# Mutations in a minibinder against thioredoxin

The target was thioredoxin from Sandaracinus amylolyticus.

Target sequence: MTKHLISVDDLGFDVDVLGSELPVLVEATSRWCGPCRAQHVILERIAAQLAGRVRVVLLDIEQAPVTTVRLGIRGTPTIMLFAGGREIARQTGLTPETIVRRMIEPALAA

Starting binder sequence: NKPTLEEILERLFRVAEENGIKMAIWNSVEDNLYVVEVEGKAVKLTEEQLREVTGVDEAGELTDEEYLRIIEKFKKLSEEAYRAANQ

Backbone model:
């Protein structure tokens, strides 16, 4: 588990995710979410390997209820990629590293 | 020591991926149940049911073949749930 994944809430989402100059990989998470711990391990690896090219953040659905509803998040974990102020990709459920990397790839090429 | 449920789920997912089996696991925001989807068919389980199917409370280290058998249990459960929901 990484100390370098930061959390965002309803107050910070617009600035830290939508306003980011880097692509942002967001995990919707919950403390009651069994598969989320496994997802955090995967995201830590990606965050370390792509530092400076992608930001990786956690969105706790209990601490960000407005954003959770606005994004239509129905399950945790949900992995979302934001670039240029909009959501460009989404995967629901525990997502393997290979699939997460494929999600990110188009935003890195641009 | 004994693996946690989270460690078992991560290993299940890795074994499924290595064998070309599409599997997804999440907690439903609406009711906080586990949703296990195998090859496009989903079943909702309580944590207690998930622990029972995986055998996590009785498990030591499991082999890949043992994980594949657990995946087949989830596949059967998800197929049964799919049929029941589409009647």
């Amino acid at each position: 588990m990484t100390k370098h994944l930061i959390s965002v809430d309803d107050l910070g989402f617009d600035v830290d995710v939508l306003g980011s100059e880097l692509p942002v990989l967001v995990e919707a998470t919950s403390r009651w979410c069994g598969p989320c711990r496994a997802q955090h391990v995967i995201l830590e690896r990606i965050a370390a390997q792509l530092a400076g090219r992608v930001r990786v953040v956690l969105l706790d659905i209990e601490q960000a209820p407005v954003t959770t509803v606005r994004l239509g998040i129905r399950g945790t974990p949900t992995i979302m990629l934001f670039a240029g102020g909009r959501e460009i990709a989404r995967q629901t459920g525990l997502t393997p590293e290979t699939i997460v990397r494929r999600m990110i790839e188009p935003a890195l090429a641009a | 020591n004994k693996p946690t449920l989270e460690e078992i789920l991560e290993r299940l997912f890795r074994v499924a991926e290595e064998n070309g089996i599409k599997m997804a696991i999440w907690n439903s925001v609406e009711d906080n149940l586990y949703v296990v989807e195998v090859e496009g068919k989903a079943v909702k389980l309580t944590e207690e049911q998930l622990r029972e199917v995986t055998g996590v409370d009785e498990a030591g280290e499991l082999t890949d073949e043992e994980y594949l058998r657990i995946i087949e249990k989830f596949k059967k459960l998800s197929e049964e749930a799919y049929r029941a929901a589409n009647q």

All structures and binding outcomes described here were computational predictions, and none was measured.

## Round 1: L9->M and E10->Q

In the binder's first helix, L9 grazed target P35 and L94, and E10 grazed target A38 and L94. The double mutant was predicted to bind less tightly than the start, which remained the working design. It could not be placed reliably on the target, so contacts offered no explanation.

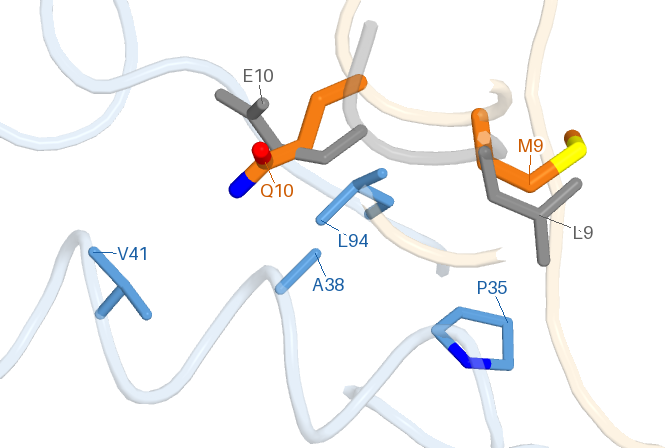
L9->M and E10->Q, with old side chains in gray, new ones in orange and target P35, A38, V41 and L94 in blue. Dashes in these pictures mark polar contacts in a single prediction; the text counts only contacts that most of the models share.

## Round 2: E17->L

Binder E17, further along that helix, rested on target P96 and hydrogen-bonded to T98. Under E17->L, the modelled interface became neither stronger nor weaker, and glutamate stayed. Leucine kept the proline contact without the hydrogen bond, suggesting that the bond contributed little.

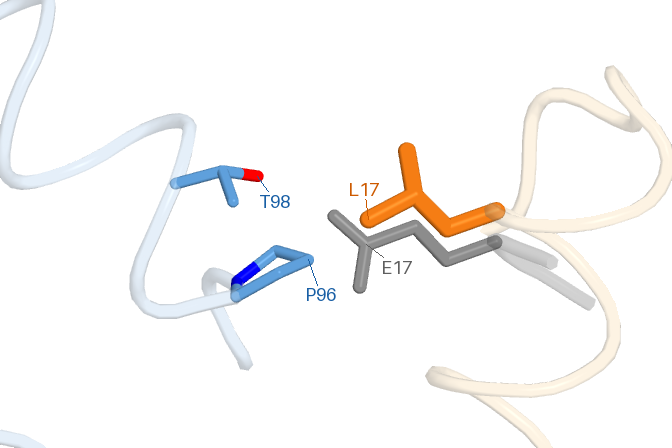
E17->L beside target P96 and T98.

## Round 3: E10->L

Binder E10, only marginally in contact with target A38 and L94, was now mutated alone. The short version for E10->L was better predicted binding, and it entered the working design. Leucine settled against target A38 and I42, a nonpolar helical surface that probably suited it better than a charged carboxylate.

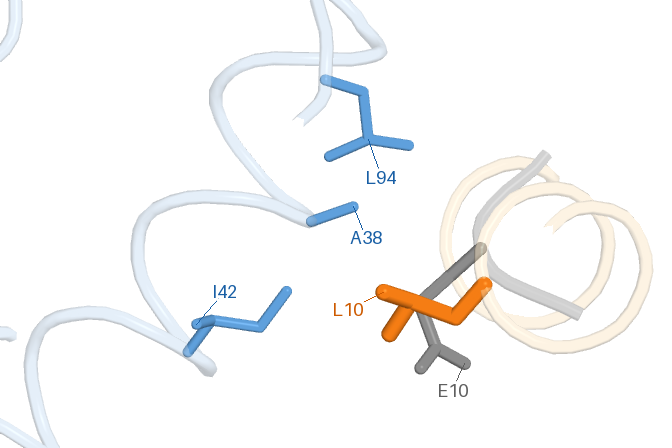
E10->L near target A38, I42 and L94.

## Round 4: I25->T

I25, in the binder's first strand, touched target P35 and L94 and shared a backbone hydrogen bond with the latter. The I25->T variant was predicted to bind less tightly than the working design and was dropped. Threonine kept these contacts, although binder L9 lost target P35. A smaller, polar side chain probably covered this hydrophobic patch less well.

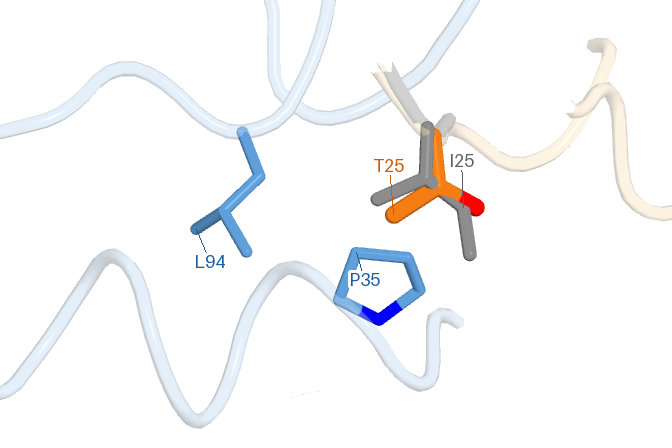
I25->T with target P35 and L94.

## Round 5: N27->Q

Binder N27, in the same strand, lay against target C33 and paired with the backbone of T76. Under N27->Q, the computed interface became stronger, and glutamine was carried forward. It kept only the backbone bond, while binder V29 lost target I61 and I73, so the contacts did not explain the gain.

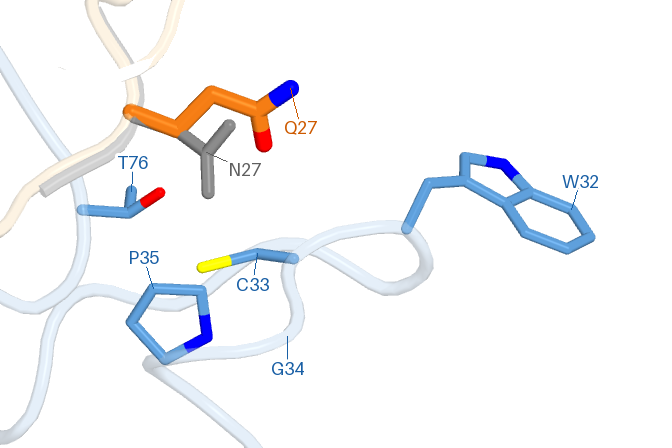
N27->Q alongside target W32, C33, G34, P35 and T76.

## Round 6: L9->W

In the working design, binder L9 leaned on target P35. For L9->W, the prediction was worse binding, and leucine stayed. Tryptophan met target L94 instead, and the salt bridge between binder E6 and target R37 disappeared. The bulky ring may have disturbed the seating of the helix.

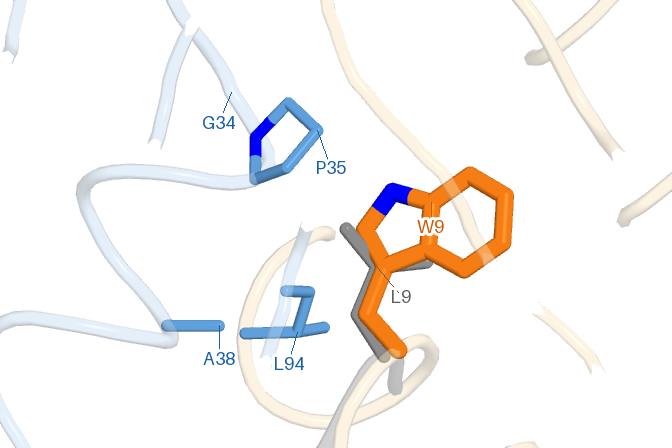
L9->W near target G34, P35, A38 and L94.

## Round 7: V29->P

V29, in a binder loop, contacted target R74 and G75 and formed a backbone hydrogen bond with R74. The V29->P variant was predicted to bind far less tightly and was set aside. Proline touched only target I61, and several contacts elsewhere changed. Having no amide hydrogen and a constrained backbone, it probably could not sustain the pairing with target R74.

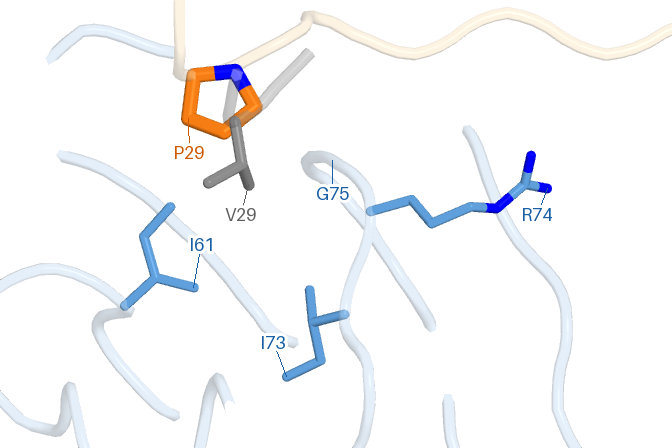
V29->P with target I61, I73, R74 and G75.

## Round 8: F13->V

F13, in the binder's first helix, rested on target L94. Under F13->V, the modelled interface became stronger, and valine was kept. It touched target P96, while binder L10 gained target L94 and P96. Binder E6 traded packing against target R37 and A38 for G34, and binder L9 lost target P35. Removing the ring may have let the helix resettle, engaging binder L10 more fully.

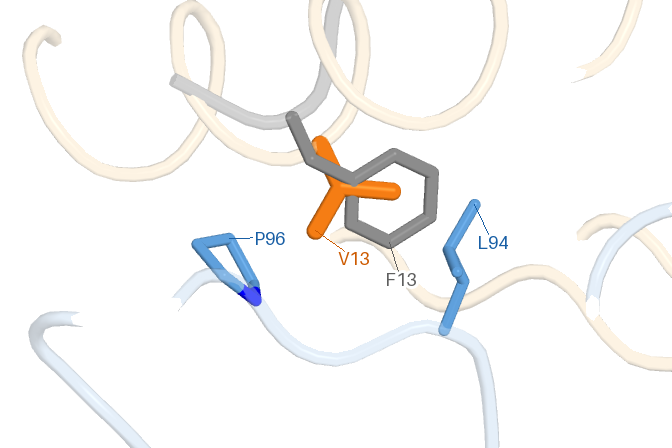
F13->V near target L94 and P96, with the old binder overlaid on the new pose.

## Round 9: L9->F and Q27->K

Binder L9 now only brushed target P35 and L94, while binder Q27 touched target P35 and hydrogen-bonded to the backbones of G34 and T76. In short, the pair was expected to worsen binding, and neither mutation was kept. Phenylalanine met target G34 and P35. Lysine bonded to the backbones of target W32 and T76 and touched C33. Binder L10 lost target I42 and P96, a plausible cost that could not be assigned to either mutation.

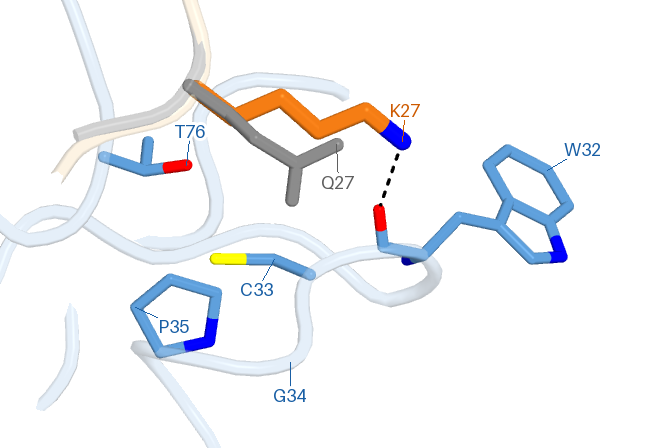
Q27->K beside target W32, C33, G34, P35 and T76.

## Round 10: W26->Y and Q27->N

W26, in the binder's first strand, covered target G75, T92 and G93, and its neighbour Q27 engaged target G34, P35 and T76. This variant was predicted to bind more tightly and became the working design. Tyrosine kept the ring contacts and hydrogen-bonded to target R74, which also gained a salt bridge with binder E37. Asparagine retained the bonds to target G34 and T76. The new polar contacts may have helped, but neither mutation was isolated here.

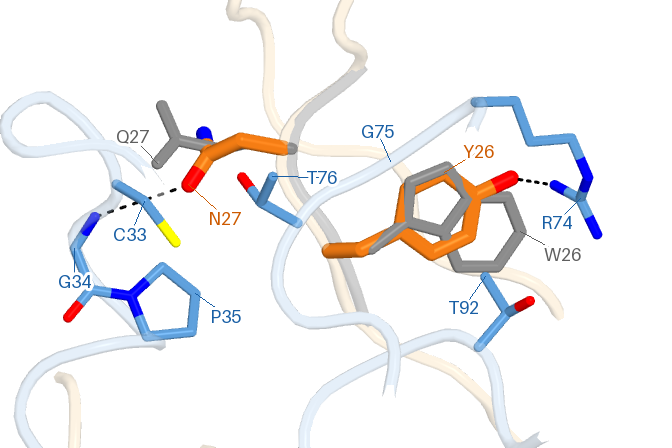
W26->Y and Q27->N with target G34, R74, G75, T76 and T92.

## Round 11: N27->L

Binder N27 was hydrogen-bonded to the backbones of target G34 and T76. Under N27->L, the predicted interface was about as strong as before, and asparagine stayed. Leucine kept the pairing with target T76 and exchanged the G34 bond for contact with C33, perhaps an even trade.

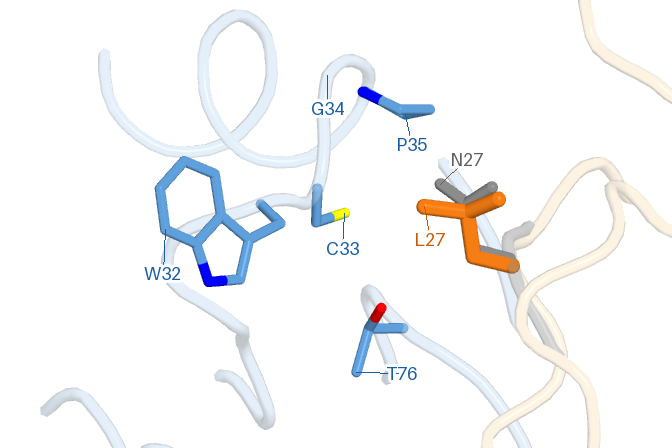
N27->L near target W32, C33, G34, P35 and T76.

## Round 12: L9->M and N32->G

Binder L9 skimmed target P35 and L94, and N32, in the binder's second strand, lay against target W32. The computed outcome was better binding, and both mutations were carried forward. Methionine reached target P35, glycine made no lasting contact, and binder Y26 lost its bond to target R74. Flexible packing by methionine or backbone freedom from glycine might have helped. L9->M had also been part of the unfavorable pair in round 1, so its own effect remained unresolved.

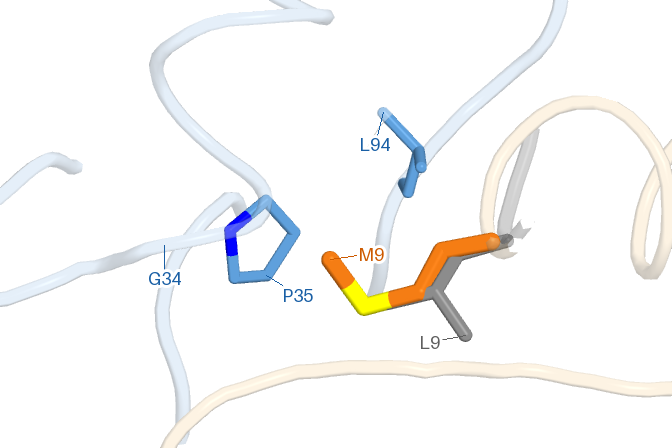
L9->M beside target G34, P35 and L94.

## Round 13: N27->M and Y34->T

Binder N27 bonded to target G34 and T76, and Y34, in the binder's second strand, rested on target P35. The double mutant was predicted to bind less tightly and was discarded. Methionine touched target W32 and C33 and kept the backbone pairing, but threonine had no consistent partner. Losing the ring against proline was a possible cause, though not tested separately.

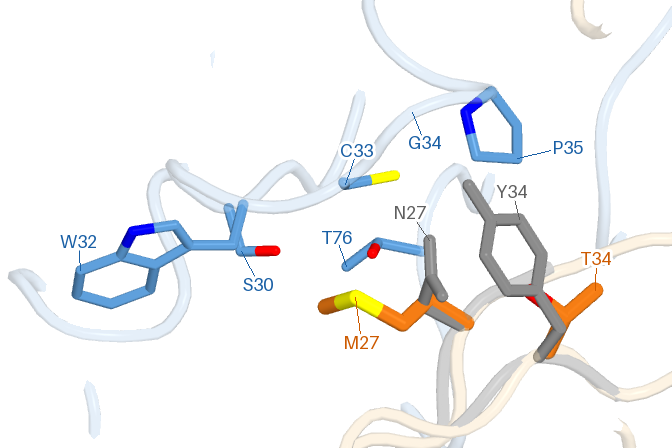
N27->M and Y34->T with target W32, C33, G34, P35 and T76.

## Round 14: L10->D and N27->K

Binder L10 nestled among target I42, L94 and P96, while binder N27 held its bonds to target G34 and T76. Under these mutations, the modelled interface became weaker, and the working design stood. Aspartate scarcely reached target I42 and L94, and lysine again turned to target W32 and C33. A cost for charge at binder position 10 would agree with round 3, although lysine may have contributed.

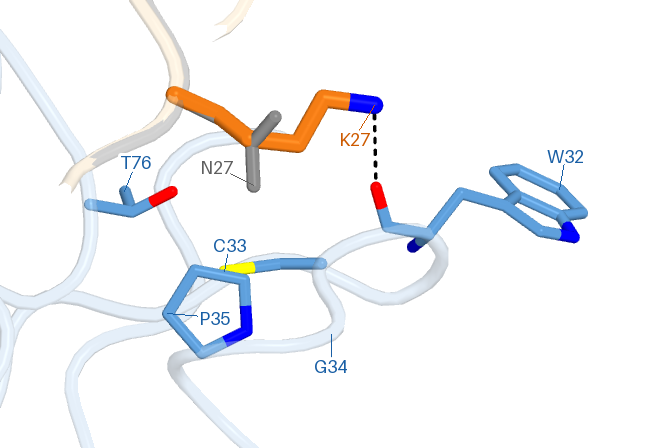
N27->K alongside target W32, C33, G34, P35 and T76.

## Round 15: N27->Q

Binder N27, still bonded to target G34 and T76, was again changed to glutamine. The short version was far worse predicted binding, and asparagine stayed. The binder shifted, leaving glutamine without a stable contact, and binder E6, L10 and V29 lost target R37, P96 and I73, respectively. Since this mutation had helped in round 5, its effect apparently depended on the surrounding sequence.

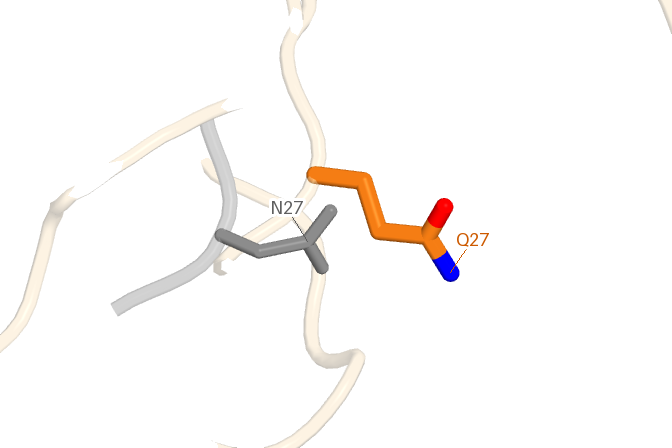
N27->Q, with the old binder overlaid on the new pose and no target residue close enough to draw.

## Round 16: M9->I and Y26->F

Binder M9 touched target P35, and binder Y26 covered target G75, T92 and G93. The variant was predicted to bind about as tightly as the working design and was not adopted. Isoleucine contacted target L94, while phenylalanine kept the ring contacts and added target R74. Binder E6 lost its salt bridge but gained packing contacts. The tyrosine hydroxyl seemed dispensable, although opposing effects could have cancelled.

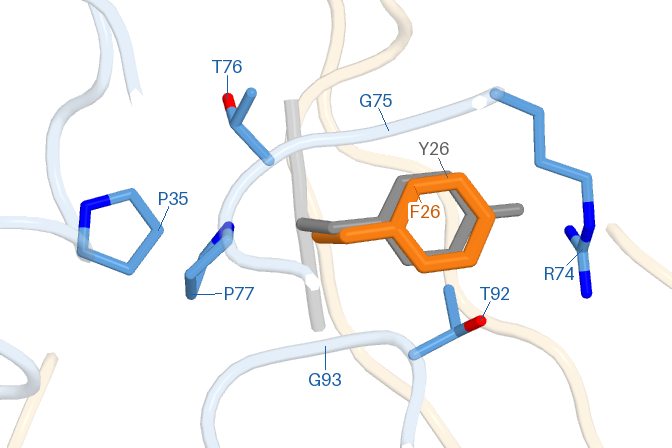
Y26->F near target R74, G75, T92 and G93.

## The final design and what the target favored

The best design came from round 12 and was predicted to bind far better than the start. It carried L9->M, E10->L, F13->V, W26->Y and N32->G.

Final binder sequence: NKPTLEEIMLRLVRVAEENGIKMAIYNSVEDGLYVVEVEGKAVKLTEEQLREVTGVDEAGELTDEEYLRIIEKFKKLSEEAYRAANQ

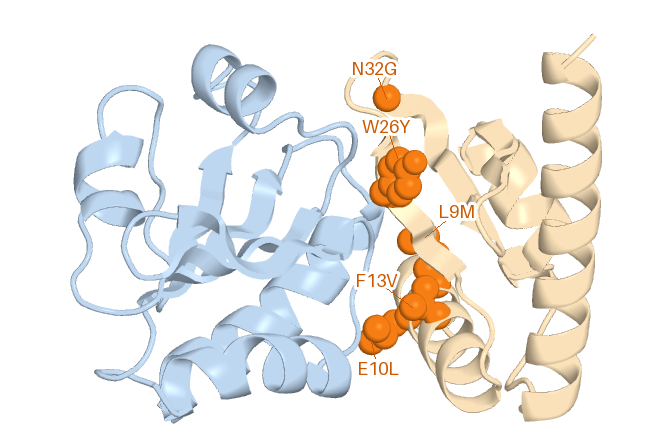
The final complex, with the target in pale blue, the binder in pale orange and side chains that differ from the start as orange spheres.

The predictions favored a binder whose I25, N27 and V29 paired with the target backbone at L94, T76 and R74, respectively. Around this segment, the preferred binders had isoleucine at 25, an aromatic ring at 26 over target G75, T92 and G93, and tyrosine at 34 against target P35. Binder position 27 accepted asparagine or leucine, whereas glutamine depended strongly on context.

On the binder's first helix, the predictions favored leucine at 10 against target I42, L94 and P96, with a compact valine at 13 and a medium-sized nonpolar residue at 9. They disfavored proline at 29 especially, as well as threonine at 25, tryptophan at 9 and an acidic residue at 10. Phenylalanine at 9, lysine or methionine at 27 and threonine at 34 appeared only in unfavorable pairs, so the case against each was less certain.